The target is a putative P27-family phage terminase small subunit from Alphaproteobacteria. Its site combines helices, strands and a connecting loop, and the binder is a 118-residue nanobody.

Target sequence: MNKPRQPRYADIFRGDAEKEAEAKAVWHEVVGELDEKGLITETRLKIADRYARACAEYAVLYPIAASEGPVKTGPNGGDVFNFNWSACEKLNDRMAKFEDQLRLDLRHSDVSEKPAPANPTKADDYLD

Starting binder: QVQLVESGGGLVQAGGSLRLSCAASGFTISDYISAWFRRAPGKEREFVAAISAKKGWAFYTDSVKGRFTISRDHAKNTVSLQMNSLRPEDTAVYYCATVDEETEKVYWGQGTRVTVSA

Predicted starting complex, target first:
């Protein structure tokens, strides 16, 4: 039976050690959880890889977007929508979808069970 | 007419808390990106926190992460900023903003002043 092999993140993120390290950490964490529960399948490994790549991109892009916010000053001095923030928003959506797909076998989406990686936080979950 | 009105600013000692509120009229707040910016005396406008349209993903600048929480109240059509563990460097005029992602139009409130004394 096949052993799960880590994708070659060094090749995928050539020259970006931060993305490589993040993708490796996420991959090992997710695949370790799947293995512990006996849930490794070829499909779930593909989702885990896509999730690890999205997390790596998010980890690098988020500090930029968070320092700028959704509005920045354009070339003419007016306010413009920030594409870096838009990219983070799309990554958040993608990451949440993969998290749900990887956790569907657990039959819940309890936030308290999330691992320590930097996950997006939904502000509406804090309503009074 | 689209309007944003901030409230909740004031004077507070370091370590204290304040809750800012931004009331929206003329549109449904959750259909738009909502954000808080601040401007300290003599400094440029700085991003503080934002919440995405609809799905509500929250973003925070590093200096406030873990201390500030952005949230929306759909019934009151407001966005709020809960500010805990306040520091003197948080002293600024805080501005609420909304962004229509389709038109990229940005709307600003008038600002509310927050002063944190040592």

On the target, Tyr62, Ala65, Ala66, Trp85, Glu89 and Asp93 lie in helices, Pro70 in the loop, and Val71, Asp79, Val80 and Phe81 in strands. Numbering runs sequentially along each chain rather than following an antibody scheme. All structures and binding effects here are computed, not measured. Each variant mutates the best binder so far, called the template.

## Variant 1

Problem: Binder Ile33, in CDR1, touches target Pro70, Phe81 and Trp85. Is Ile33Val a mutation I'd regret ordering?

Solution: No, predicted binding improves, and this becomes the template. Valine keeps Pro70 and Trp85 but gives up Phe81, while binder Ala53 gains a backbone hydrogen bond to target Glu89. The smaller side chain may let the neighbouring loop settle closer.

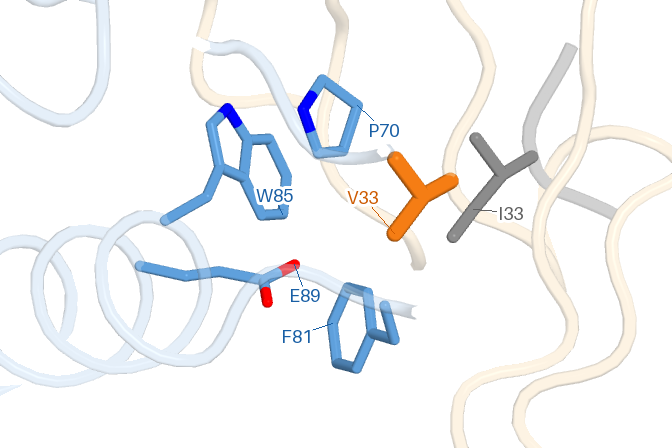
Ile33Val beside target Pro70, Phe81, Trp85 and Glu89, with the old side chain gray, the new one orange and target residues blue. These views use one predicted model apiece and draw its polar contacts as dashes; a bond that most other predictions lack is treated as absent in the text.

## Variant 2

Problem: Binder Ile51, in CDR2, only grazes target Trp85. What does Ile51Val do to affinity?

Solution: It leaves predicted affinity about the same, so the template stays. Valine contacts target Ala123, but this position probably contributes little either way.

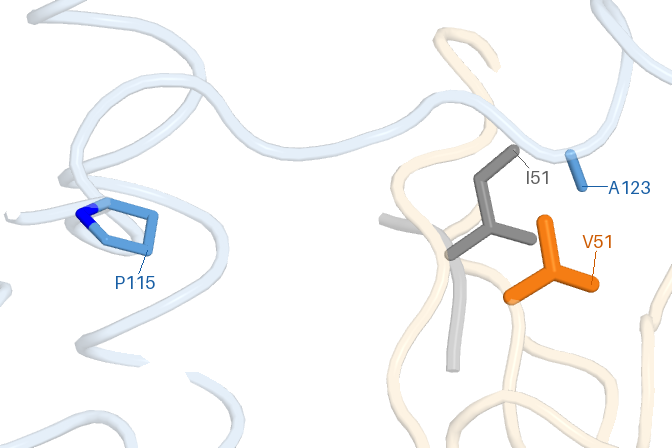
Ile51Val with target Pro115 and Ala123.

## Variant 3

Problem: In CDR2, Ser52 meets target Trp85 and Glu89, Ala58 has no steady partner, and Phe59 rests against target Tyr62, Trp85 and Cys88. What happens when Ser52Lys, Ala58Lys and Phe59Tyr are introduced?

Solution: Predicted affinity falls sharply. No reliable pose emerges, so contacts cannot explain the loss. A long lysine may not fit where serine sat.

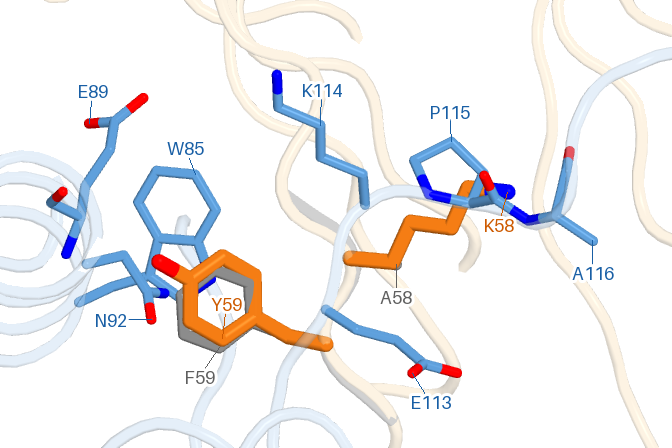
Phe59Tyr and Ala58Lys laid onto the template's pose, near target Trp85, Glu89 and Asn92.

## Variant 4

Problem: Binder Val33 touches target Pro70 and Trp85, Gly56 in CDR2 makes no steady contact, and Phe59 meets target Tyr62, Trp85 and Cys88. Do Val33Met, Gly56Val and Phe59Trp make a better or a worse binder?

Solution: A far worse one, by prediction, with no dependable pose. All three residues grow, so crowding is plausible, but no single mutation can be blamed.

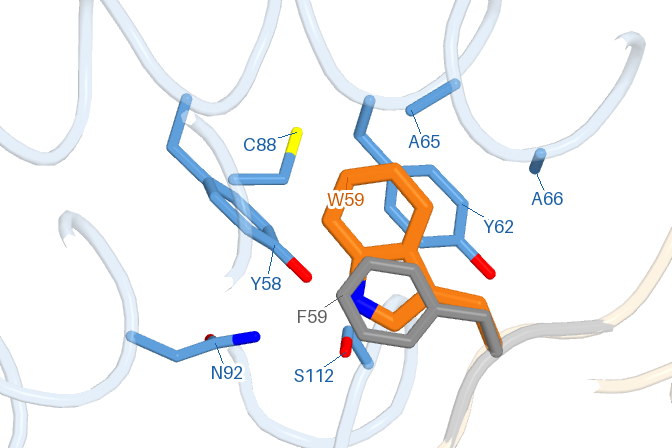
Phe59Trp laid onto the template's pose, near target Tyr58, Tyr62, Ala66 and Cys88.

## Variant 5

Problem: In CDR2, Ala53 makes its backbone hydrogen bond to target Glu89, while Gly56 lacks a steady partner. Does the Ala53Trp and Gly56Ala variant show enhanced affinity over the template?

Solution: No, computed affinity is greatly diminished, and the binder cannot be placed confidently. The bulky indole, or the loss of a flexible glycine, may distort the loop.

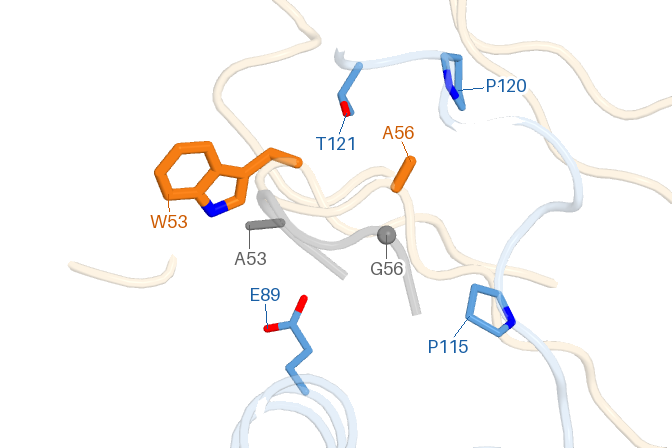
Gly56Ala and Ala53Trp with target Glu89, Pro115, Pro120 and Thr121.

## Variant 6

Problem: Binder Gly56 has no lasting contact, whereas Phe59 lies against target Tyr62, Trp85 and Cys88. Are Gly56Glu and Phe59Trp bad news for binding?

Solution: Yes, modelled binding worsens. Glu56 finds no partner. Trp59 keeps Tyr62 and Trp85 and hydrogen-bonds to target Tyr58, but loses Cys88. Binder Ser52 leaves target Trp85, while binder Trp108 reaches target Val71. The new contacts apparently fail to offset a poorer fit.

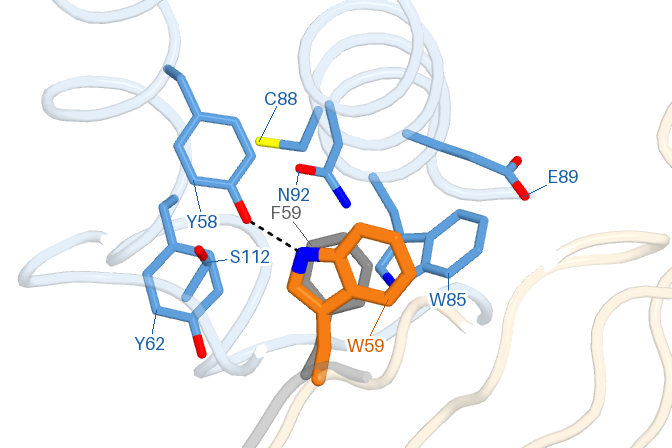
Phe59Trp among target Tyr58, Tyr62, Trp85 and Cys88.

## Variant 7

Problem: The ring of binder Phe59 contacts target Tyr62, Trp85 and Cys88. Would I regret ordering Phe59Asp?

Solution: Probably, since predicted binding gets worse. Aspartate hydrogen-bonds to Tyr62 and touches target Ala66 and Trp85. The pose shifts, rearranging binder Trp57's contacts and breaking the hydrogen bonds to target Glu89 and Asp93. Burying a charge among largely nonpolar neighbours likely costs more than the new bond returns.

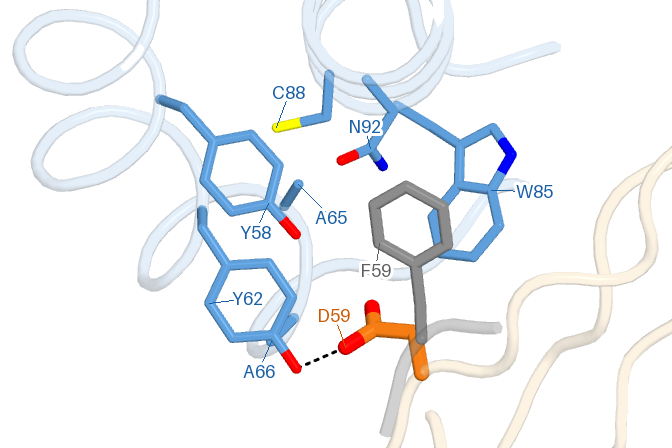
Phe59Asp among target Tyr62, Ala66, Trp85 and Cys88.

## Variant 8

Problem: Binder Ala53 hydrogen-bonds to target Glu89. Glu101, in CDR3, touches target Phe81 and sits near the like charge of Glu89. What do Ala53Tyr and Glu101His do to affinity?

Solution: They are predicted to reduce it. In a shifted pose, Tyr53 merely brushes Glu89 and His101 has no steady contact, though binder Val33 reaches Phe81. The lost interactions may outweigh any relief from charge repulsion.

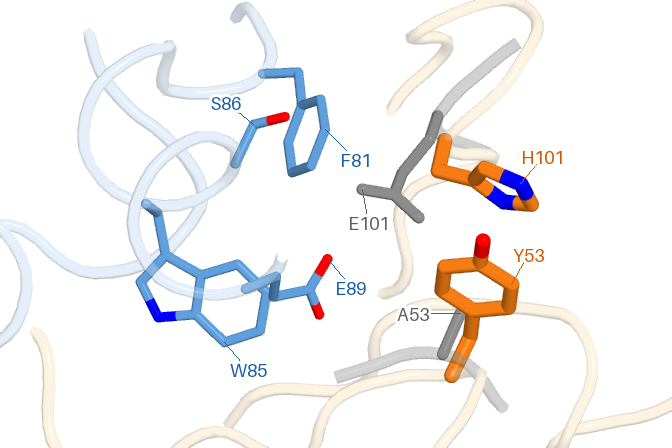
Glu101His and Ala53Tyr with target Phe81, Trp85, Ser86 and Glu89.

## Variant 9

Problem: Binder Phe59 meets target Tyr62, Trp85 and Cys88. In CDR3, Glu101 touches target Phe81, and Val106 touches target Val71 and Asp79. What happens with Phe59Leu, Glu101Tyr and Val106Ile?

Solution: Predicted affinity rises, and all three enter the template. Leu59 trades Cys88 for target Ala65 and Ala66, Tyr101 adds target Trp85 and Ser86, and Ile106 adds target Val80. The pose shifts, bringing binder Trp57 against target Trp85, Cys88 and Glu89, while hydrogen bonds to Glu89 and Asp93 disappear. Closer nonpolar fit may explain the gain, but the mutations cannot be credited separately.

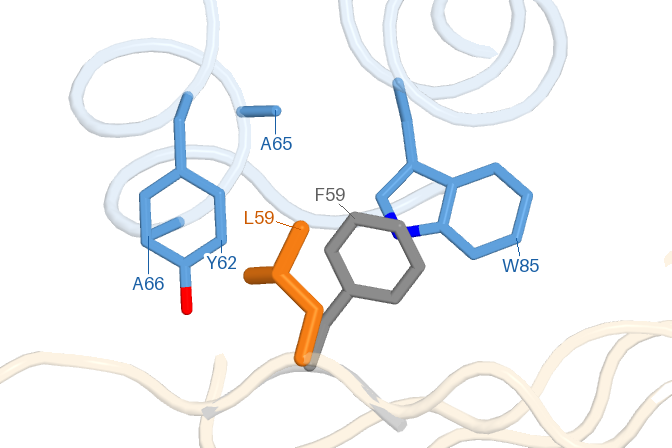
Phe59Leu with target Tyr62, Ala65, Ala66 and Trp85, the old binder laid onto the new pose.

## Variant 10

Problem: Ala35, in CDR1, touches target Pro70. Binder Leu59 meets target Tyr62, Ala65, Ala66 and Trp85, and binder Tyr101 meets target Phe81, Trp85 and Ser86. Do Ala35Tyr, Leu59Pro and Tyr101Asn make the binder better or worse?

Solution: Far worse, as computed, leaving no trustworthy pose to inspect. Tyrosine could crowd Pro70, and proline could disturb the binder's backbone.

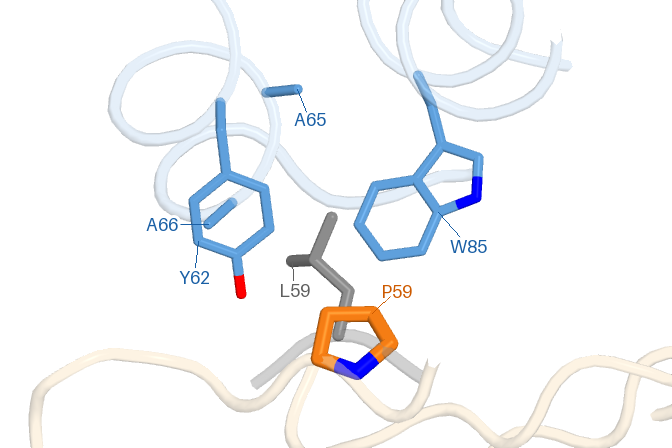
Leu59Pro with target Tyr62, Ala65, Ala66 and Trp85.

## Variant 11

Problem: Binder Ala53 now only brushes target Glu89. In CDR3, Tyr101 covers target Phe81, Trp85 and Ser86, and Ile106 covers target Val71, Asp79 and Val80. Do Ala53Gly, Tyr101Ser and Ile106Leu enhance affinity?

Solution: No, predicted affinity is diminished. Gly53 and Leu106 keep the same partners, but Ser101 retains only Phe81, and binder Ser52 leaves Glu89 as the pose moves. A looser loop or reduced surface coverage may contribute.

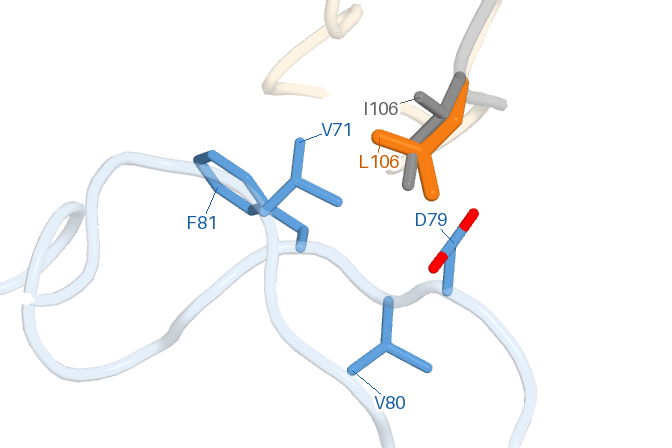
Ile106Leu with target Val71, Asp79, Val80 and Phe81.

## Variant 12

Problem: In CDR2, Lys55 grazes target Asp93, and Trp57 spans target Trp85, Cys88, Glu89 and Asn92. Binder Tyr101 meets target Phe81, Trp85 and Ser86. Are Lys55Gly, Trp57Ser and Tyr101Ile bad news?

Solution: Yes, very bad news for predicted binding. The pose shifts, Gly55 and Ser57 have no steady contacts, and Ile101 keeps only Phe81. Binder Lys54 forms a salt bridge with Asp93, which probably cannot replace the broad tryptophan surface.

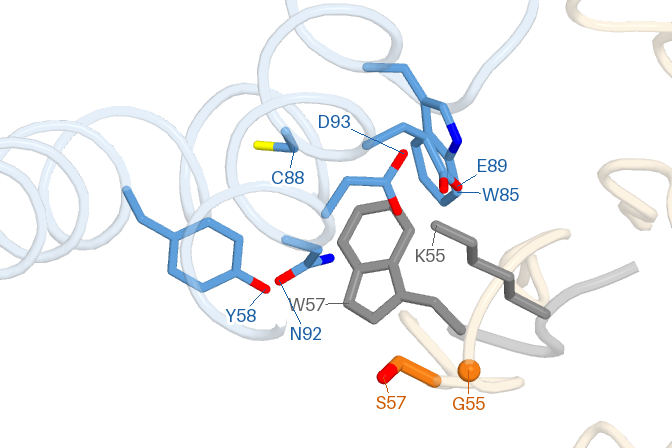
Trp57Ser and Lys55Gly with target Trp85, Cys88, Glu89, Asn92 and Asp93.

## Variant 13

Problem: Binder Leu59 touches target Tyr62, Ala65, Ala66 and Trp85, while binder Tyr101 touches target Phe81, Trp85 and Ser86. Would I regret ordering Leu59Ile with Tyr101Val?

Solution: Probably, as computed binding gets much worse. Ile59 misses Ala65 and Val101 keeps only Phe81. In the altered pose, framework Phe47 loses target Ala66 and Glu68, although binder Ala53 regains its hydrogen bond. Both replacements branch next to the backbone, which may fit poorly here.

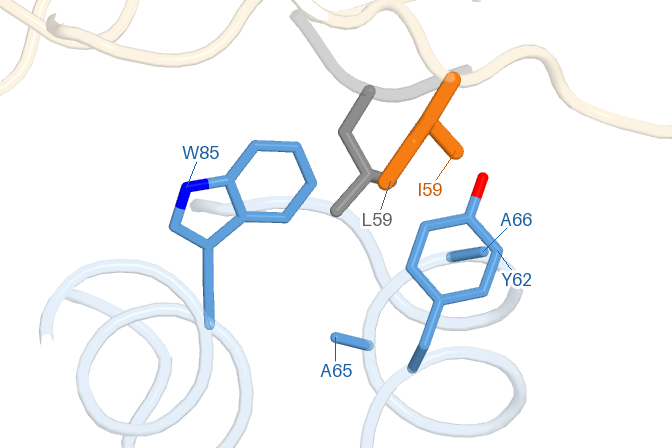
Leu59Ile with target Tyr62, Ala65, Ala66 and Trp85.

## Variant 14

Problem: On the binder, Ala35 touches target Pro70, Ser52 touches target Glu89, and Tyr101 meets target Phe81, Trp85 and Ser86. What do Ala35Ser, Ser52Met and Tyr101Asp do to affinity?

Solution: They greatly reduce predicted affinity. Ser35 keeps Pro70, Met52 adds Trp85, and Asp101 retains Phe81 with its charge near Glu89. The pose changes, and binder Trp57 loses target Trp85, Cys88 and Glu89, perhaps displaced by methionine.

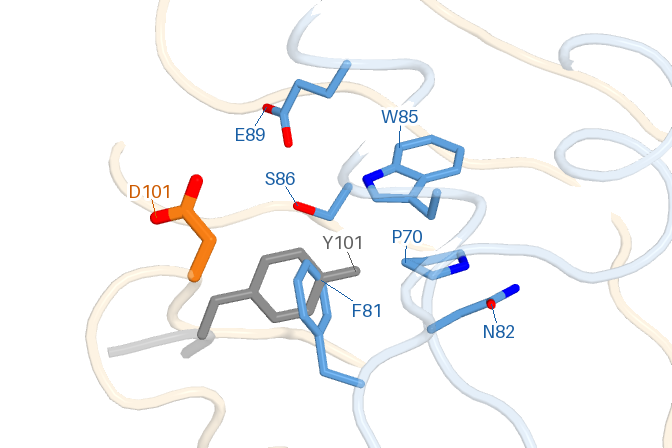
Tyr101Asp with target Phe81, Trp85, Ser86 and Glu89.

## Variant 15

Problem: Ala58, in CDR2, has no steady contact, while binder Tyr101 lies against target Phe81, Trp85 and Ser86. What happens when Ala58Ile and Tyr101Glu are introduced?

Solution: Predicted affinity rises, and both join the template. Ile58 also lacks a steady partner, and Glu101 keeps only Phe81 while sitting near negatively charged target Glu89. The pose shifts and binder Ser52 regains Trp85. These contacts do not readily explain the gain, though isoleucine might stabilize the binder's local structure.

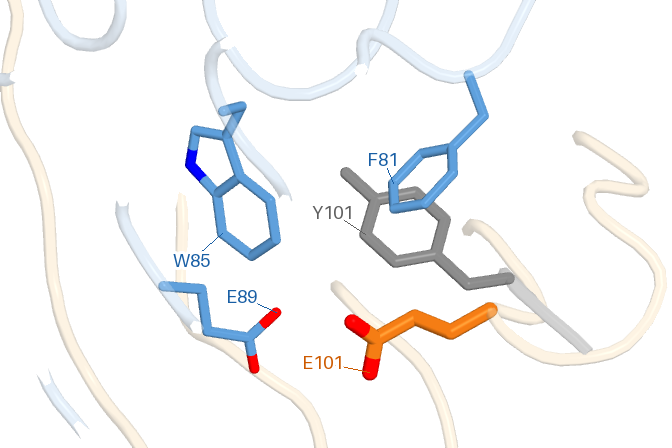
Tyr101Glu with target Phe81, Trp85 and Glu89, the old binder laid onto the new pose.

## Variant 16

Problem: Binder Trp57 spans target Trp85, Cys88, Glu89 and Asn92, and binder Ile106 meets target Val71, Asp79 and Val80. Do Trp57Ser and Ile106Phe give a better or a worse binder?

Solution: A far worse one is predicted, so the template stands. Phe106 adds target Phe81, but Ser57 scarcely reaches Glu89, binder Ser52 loses Trp85 and Glu89, and binder Trp108 loses Val71. Removing tryptophan is again a likely cause, though it is never tested alone.

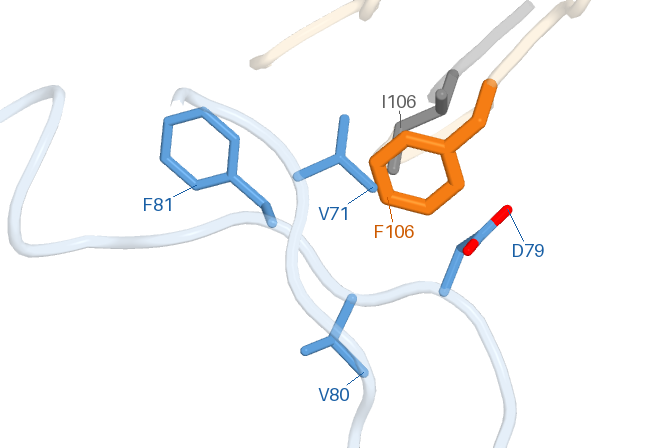
Ile106Phe with target Val71, Asp79, Val80 and Phe81.

## What the predictions favor

The best design is variant 15, carrying Ile33Val, Ala58Ile, Phe59Leu and Val106Ile, with position 101 back to glutamate. Its predicted binding is far better than the start's, and its modelled interface is moderately confident.

Final binder: QVQLVESGGGLVQAGGSLRLSCAASGFTISDYVSAWFRRAPGKEREFVAAISAKKGWILYTDSVKGRFTISRDHAKNTVSLQMNSLRPEDTAVYYCATVDEETEKIYWGQGTRVTVSA

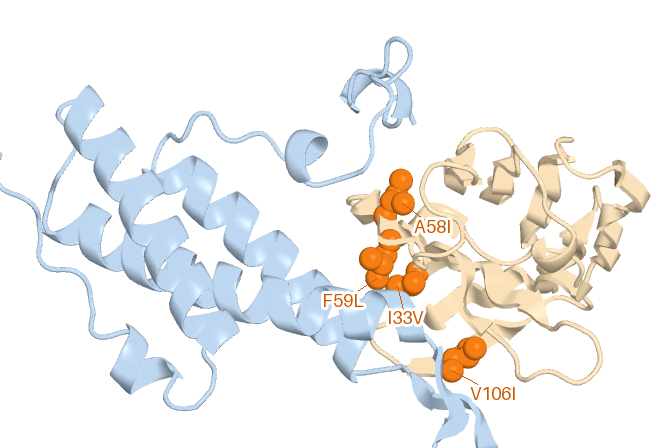
The final complex, with the target pale blue, the binder pale orange and side chains that differ from the start as orange spheres.

Along the target's helices, the predictions favor a broad aromatic, binder Trp57, against target Trp85, Cys88, Glu89 and Asn92, with a small Ser52 nearby and binder Lys55 pairing with target Asp93. Binder Leu59 offers a nonpolar fit to target Tyr62, Ala65 and Ala66.

Around target Pro70, the favored binder has compact Val33, Ala35 and Ala50 alongside framework Phe47. On the strands, binder Ile106 and Trp108 cover target Val71 and Asp79, binder Arg45 forms a salt bridge with Asp79, and CDR3 covers target Phe81. The framework contacts are untested by mutation. Binder position 101 appears in improved designs as either glutamate or tyrosine, so its nearby like charge seems tolerable.

The predictions argue against aspartate at binder position 59. With less certainty, because the mutations come in combination, they also disfavor removing Trp57, enlarging positions 52 or 53, replacing Gly56, and putting larger aromatics, proline or isoleucine at 59.